Substitutions in a minibinder against an Afifella outer membrane lipoprotein

The surface covered by the binder was a stretch of β-strands and adjoining loops on an outer membrane lipoprotein from Afifella. It offered aromatic and aliphatic side chains, with polar and charged ones around them. The binder was a helical miniprotein of 63 residues.

Target sequence, possibly a single domain of the protein: MHTRYITAAVLLSAAFLAGCQTGIGGREISSPVEGRWMSSDRVFVSTFSNGAMTTEDAKTGAQLATGSYNMAGPQTVEISWYSIATKQQRAATCTLAGSSSMTCRQPGASFTLHRV

Starting binder: NNKKEKIKEIKEEIEALKKILAALREAEKNGASGYELDMNLARTEVKIKDLEEELEELEEEEN

Computed backbone of the complex, before any changes:
Amino acid sequence: MHTRYITAAVLLSAAFLAGCQTGIGGREISSPVEGRWMSSDRVFVSTFSNGAMTTEDAKTGAQLATGSYNMAGPQTVEISWYSIATKQQRAATCTLAGSSSMTCRQPGASFTLHRV
Amino acid sequence: NNKKEKIKEIKEEIEALKKILAALREAEKNGASGYELDMNLARTEVKIKDLEEELEELEEEEN
């Protein structure tokens, strides 16, 4: 019935349809920690997604830990993980340094993650 | 044959990894803790387990 919208419909339908399901590139993700982050020695990869954190062996993909995160400020994230090997719950506070690095501190130690 | 050489290499790698694991556990006993220790312990244990499974499969095929 509304075929008179065809010129606008061609443009709008392409934009409307193509954009709705794309979760990568086309959407502006608001969380600064979302994505994949590698340890400085490039042995471990941590993935941050929807409040969950997992850490894997970068070479084999074997799961090493699972956990969670939440933002404590615009550039501050608190992470926690359960280590299967040590059977202990651990936590660290991380501060973002630019868009591709964060430094994490925990009692007696610190480590750095780099976005990949 | 190549399979026997691979079995030997896997056994040697398992023994080397067990020495690394013992060193990591000693560090834990002496108060080391943190993200990197946790992940290295897990990685070493998983790799030993995977190699032991591969070894078992190869030794079953040798029958």

At the start, the binder's second helix lay against target residues including F44, L64, W81 and F111, and also reached the charged D57 and R90. Each design made one substitution in the baseline, the best sequence up to that point. All structures and outcomes described here are computed predictions, and none has been checked by experiment.

1. Y35M ranked better and became the baseline. In the binder's second helix, Y35 had hydrogen-bonded to target S46 and rested against W81 and F111. Methionine gave up the S46 bond, kept both aromatic partners and the backbone hydrogen bond to target Q106, and added F44 and T55. Some neighbouring contacts shifted too, with binder E36 now touching target D41. A flexible, nonpolar side chain probably fitted this aromatic patch better than a rigid ring.

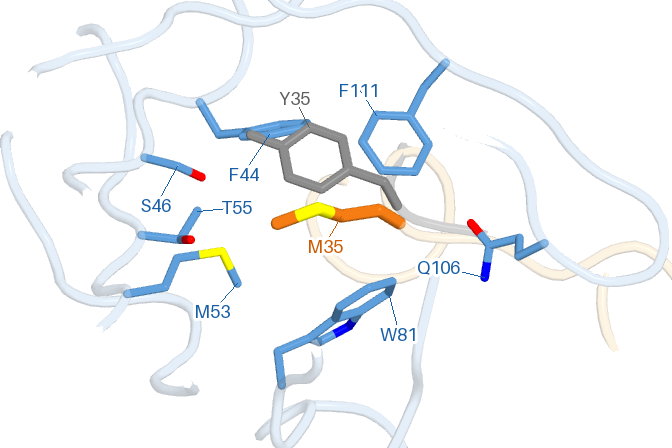
Y35M, with the old binder laid onto the new pose, shows the old side chain in gray, the new one in orange and target residues including F44, W81 and F111 in blue. Here and below, any dashes link polar atoms that lie close in one sampled model; the text goes by what most predictions agree on, which may be fewer bonds.

2. With G34L, the modelled interaction got weaker. The glycine, in the binder's loop just before the second helix, had only grazed target Q106 and A109. Leucine leaned on R90 and Q106 and made a backbone hydrogen bond to the latter, while binder E36 lost its contact with target D41. The added contacts did not explain the decline; the loop may have needed glycine's backbone freedom.

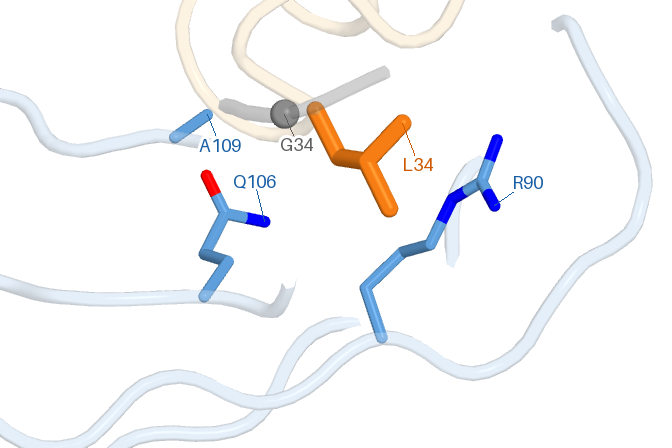
G34L is shown with target R90, Q106 and A109.

3. R25E left the ranking about where it was, and the baseline stood. The arginine, on the binder's first helix, had just brushed target A85, and glutamate found no lasting partner. Reversing a charge this peripheral evidently mattered little.

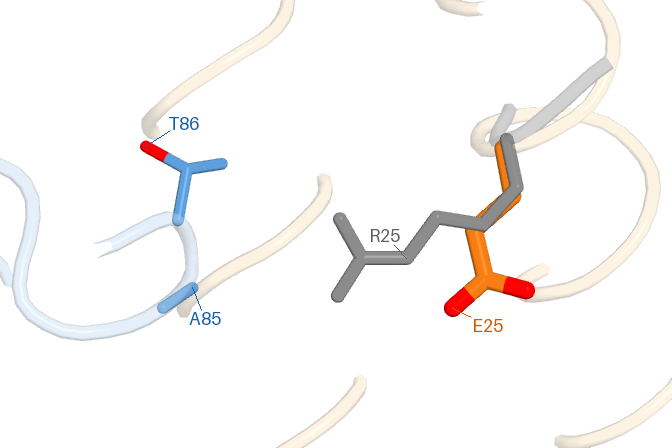
R25E is shown with target A85 and T86.

4. M39D ranked far worse. Binder M39 had sat in the middle of the interface, against target F44, T55, L64 and A65. With aspartate, the complex could no longer be modelled with confidence, so there were no new contacts to interpret. The likely cause was the cost of putting a short, charged side chain into a largely hydrophobic site.

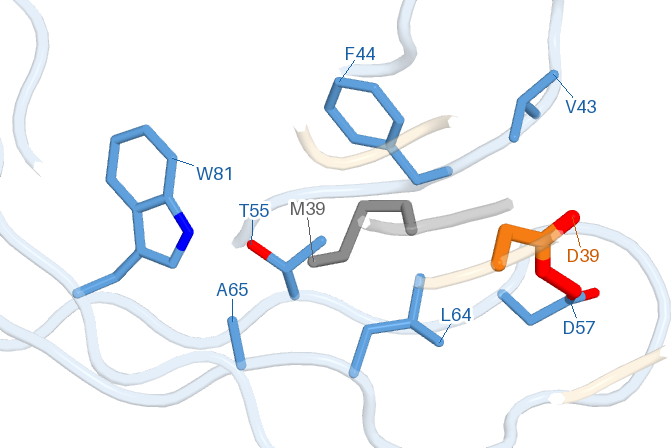
M39D is shown among target residues including F44, T55, L64 and A65.

5. D38N weakened the modelled interaction. On the second helix, binder D38 had formed a salt bridge with target R90, hydrogen-bonded to W81 and touched S83. Asparagine made only glancing contact with these and T86. Because the two side chains are almost the same size, the loss pointed to the carboxylate's charge and hydrogen bonding.

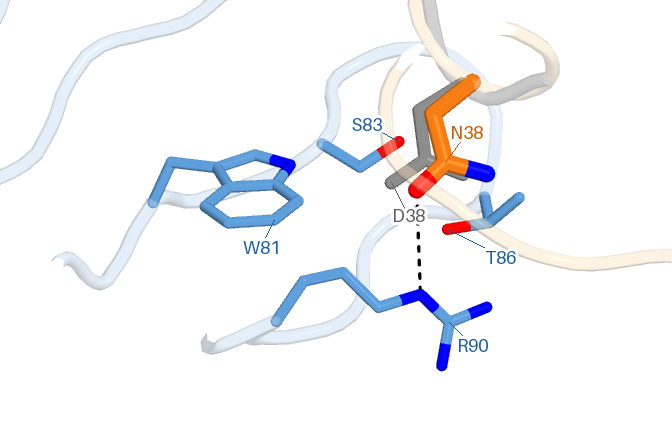
D38N is shown with target W81, S83, T86 and R90.

6. R25I made no appreciable difference and was not kept. Like glutamate before it, isoleucine lost the binder arginine's faint contact with target A85 and gained nothing stable. Basic, acidic and hydrophobic residues thus all fared alike here.

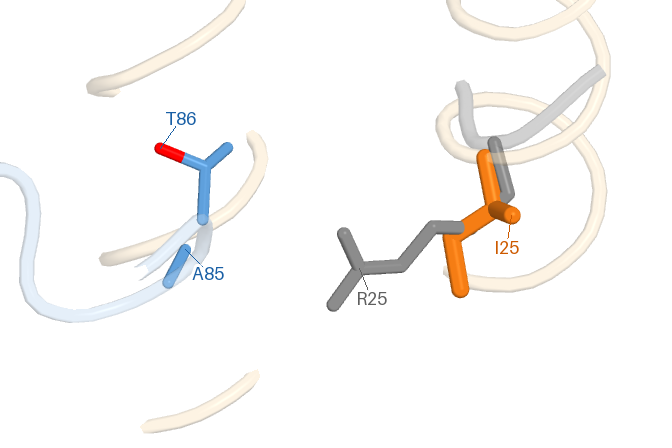
R25I is shown with target A85 and T86.

7. For R43N, the ranking was far worse. Binder R43 had stretched from the second helix along target V43 and L64 and formed a salt bridge with D57. The asparagine design gave no reliable binding geometry. Arginine supplies both a long stem for packing and a positive tip, and since asparagine has neither, their contributions could not be separated.

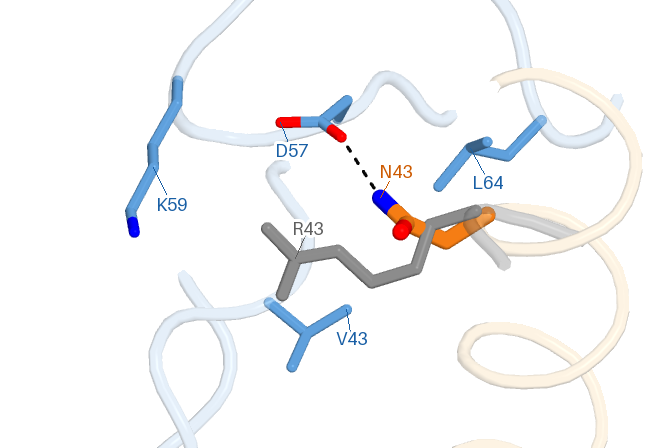
R43N is shown with target V43, D57, K59 and L64.

8. E36D ranked worse. Binder E36, early in the second helix, had lain against target D41 and F111 despite sharing a negative charge with D41. Aspartate, shorter by a methylene, lost that packing but stayed near the like charge. It apparently retained the repulsion without the compensation.

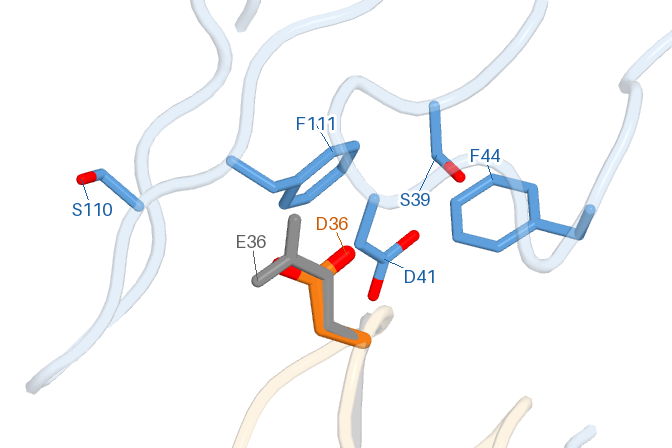
E36D is shown with target residues including D41, F44 and F111.

9. The modelled interaction got weaker with A42K. The alanine on the binder's second helix had nestled against target L64. Lysine kept that contact and reached I84, while binder M35 picked up target M53 and binder L41 picked up target A85. These gains did not account for the result, though a long, charged residue may have been costly between hydrophobic neighbours.

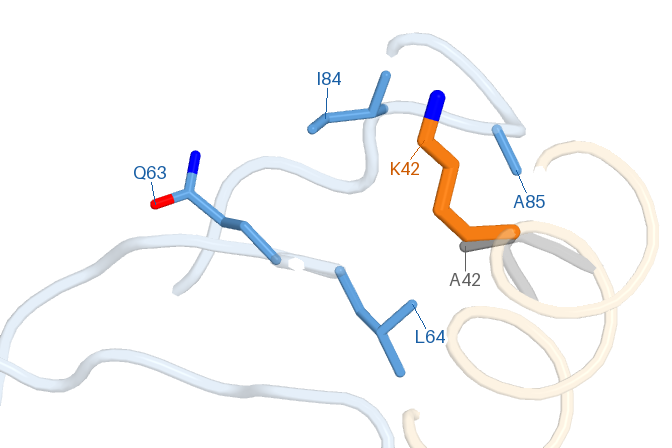
A42K is shown with target Q63, L64, I84 and A85.

10. E45G ranked about level with the baseline, which stayed in place. Farther along the binder's second helix, E45 had made only marginal contact with target A85, and glycine held none. The glutamate seemed to have contributed little.

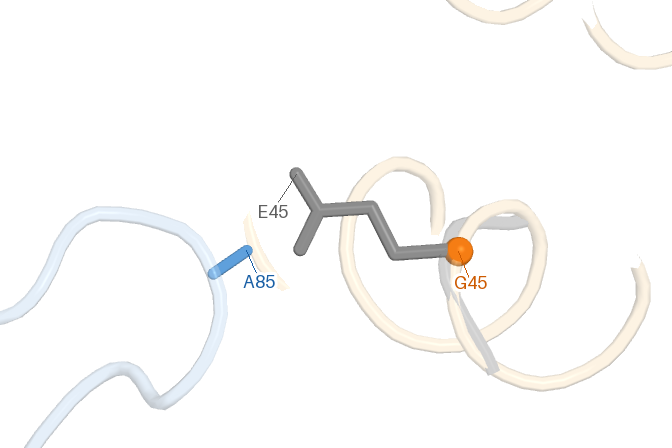
E45G is shown with target A85.

11. K3I had essentially no effect on the ranking and was dropped. Neither side chain, near the start of the binder's first helix, engaged the target consistently. Binder M35 again gained a contact with target M53, with no evident benefit.

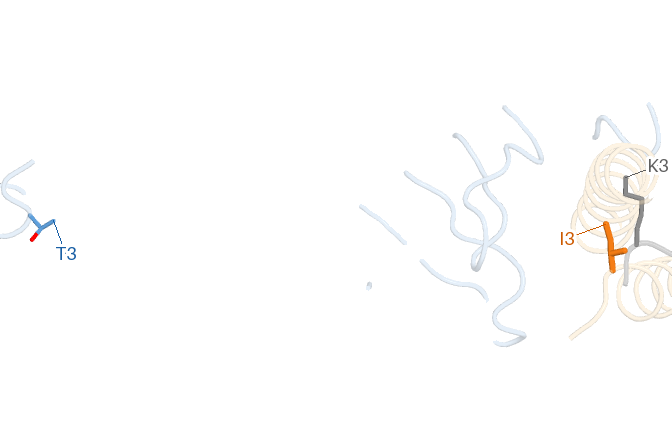
K3I is shown with target T3.

12. E45M strengthened the modelled interaction and was carried forward with Y35M. Where the binder's glutamate had merely skimmed target A85, methionine settled against it. Since removing the side chain had been neutral, the gain probably came from the new nonpolar contact with alanine's methyl group, more than from losing the charge.

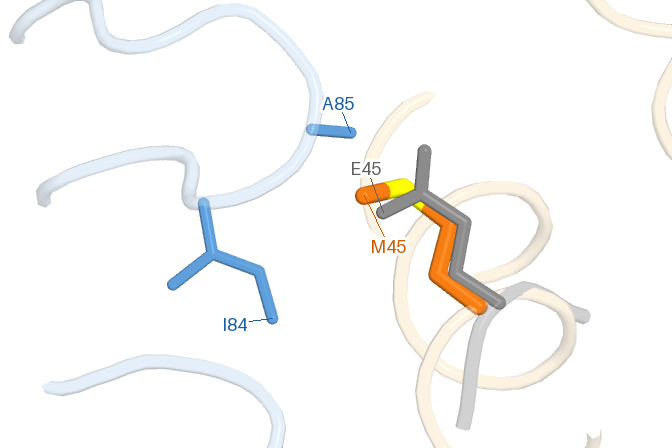
E45M is shown with target I84 and A85.

13. D38E ranked better and joined Y35M/E45M in the baseline. Glutamate kept the salt bridge to target R90, traded the W81 hydrogen bond for one to T86, and lay against S83 and Q88. Binder R43 also made closer contact with target D57. Taken with D38N, this suggested that the site favoured a negative charge, and that a longer side chain carried it to a better set of polar partners.

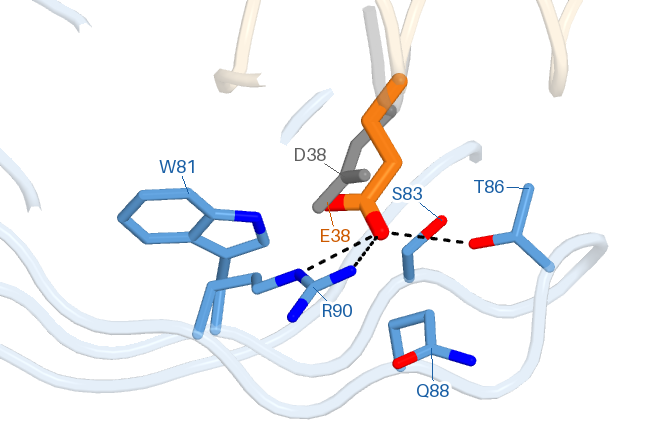
D38E is shown with target W81, S83, T86, Q88 and R90.

14. M45F ranked worse. The binder's methionine had rested on target A85, whereas phenylalanine kept no stable contact. Hydrophobicity alone was therefore not enough, and the rigid ring probably could not adopt the position that the flexible chain had found.

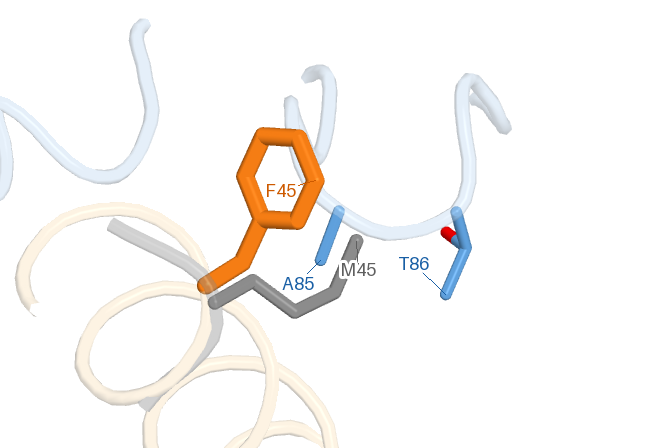
M45F is shown with target A85 and T86.

15. With E28Y, the modelled interaction was about as strong as before, so the baseline was retained. Binder E28, on the first helix, had no regular target partner. Tyrosine reached target T86 and hydrogen-bonded to R90, while binder E38 gained a hydrogen bond to target S83 and binder L41 touched target A85. However, the salt bridge from binder R43 to target D57 disappeared. The gains and the loss may have cancelled, or each may have been minor.

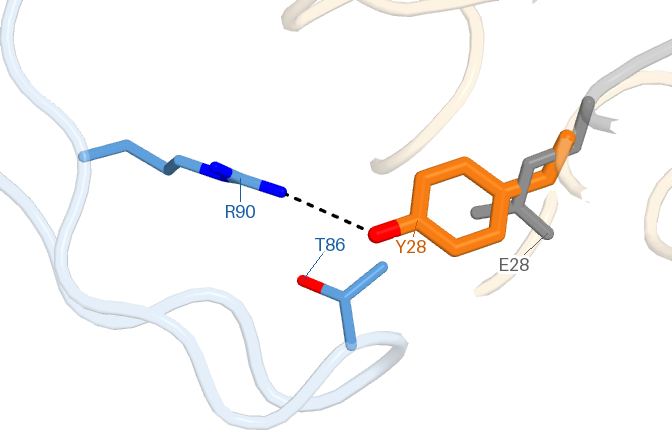
E28Y is shown with target T86 and R90.

16. K47Q also left the ranking essentially unchanged and was not adopted. Lysine and glutamine on the binder's second helix both lay at the fringe of target D57. The salt bridge from binder R43 to D57 was lost again without a clear penalty, hinting that the failure of R43N had involved more than this ion pair.

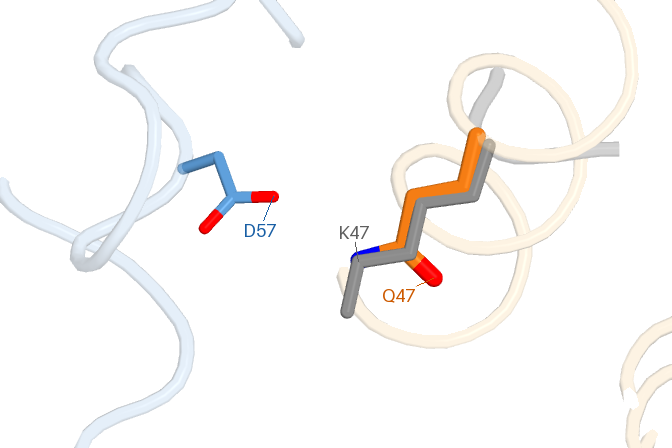
K47Q is shown with target D57.

The best design overall was Y35M/D38E/E45M. It ranked far better than the starting binder, and its interface was predicted with confidence.

Final binder: NNKKEKIKEIKEEIEALKKILAALREAEKNGASGMELEMNLARTMVKIKDLEEELEELEEEEN

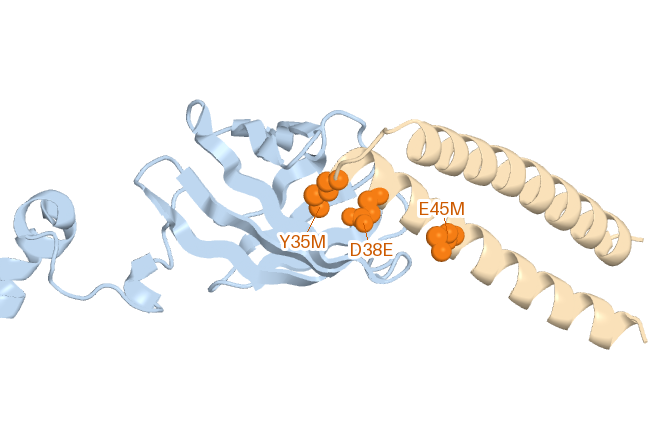
The whole final complex is shown with the target in pale blue, the binder in pale orange and the side chains that differ from the start as orange spheres.

For this target, the predictions favoured a helix with a flexible, hydrophobic centre: binder M35 against target F44, T55, W81 and F111, binder M39 against F44, L64 and A65, and a small A42 against L64. Around that centre they favoured long charged side chains, with binder E38 pairing with target R90 and T86, and binder R43 lying along target V43 and L64 towards D57. Glutamate was preferred to aspartate at binder position 36, where it reached target F111. Methionine at 45 added a useful contact with target A85, and glycine was preferred to leucine at 34.

The substitutions to avoid, by the same predictions, were above all aspartate at binder position 39 and asparagine at 43, followed by loss of the charge at 38, lysine at 42 and phenylalanine at 45. The changes tried at binder positions 3, 25, 28 and 47 made little difference. Extra contacts did not by themselves strengthen the modelled interaction, and the gains came from side chains whose length, flexibility and charge appeared to match the surface beneath them.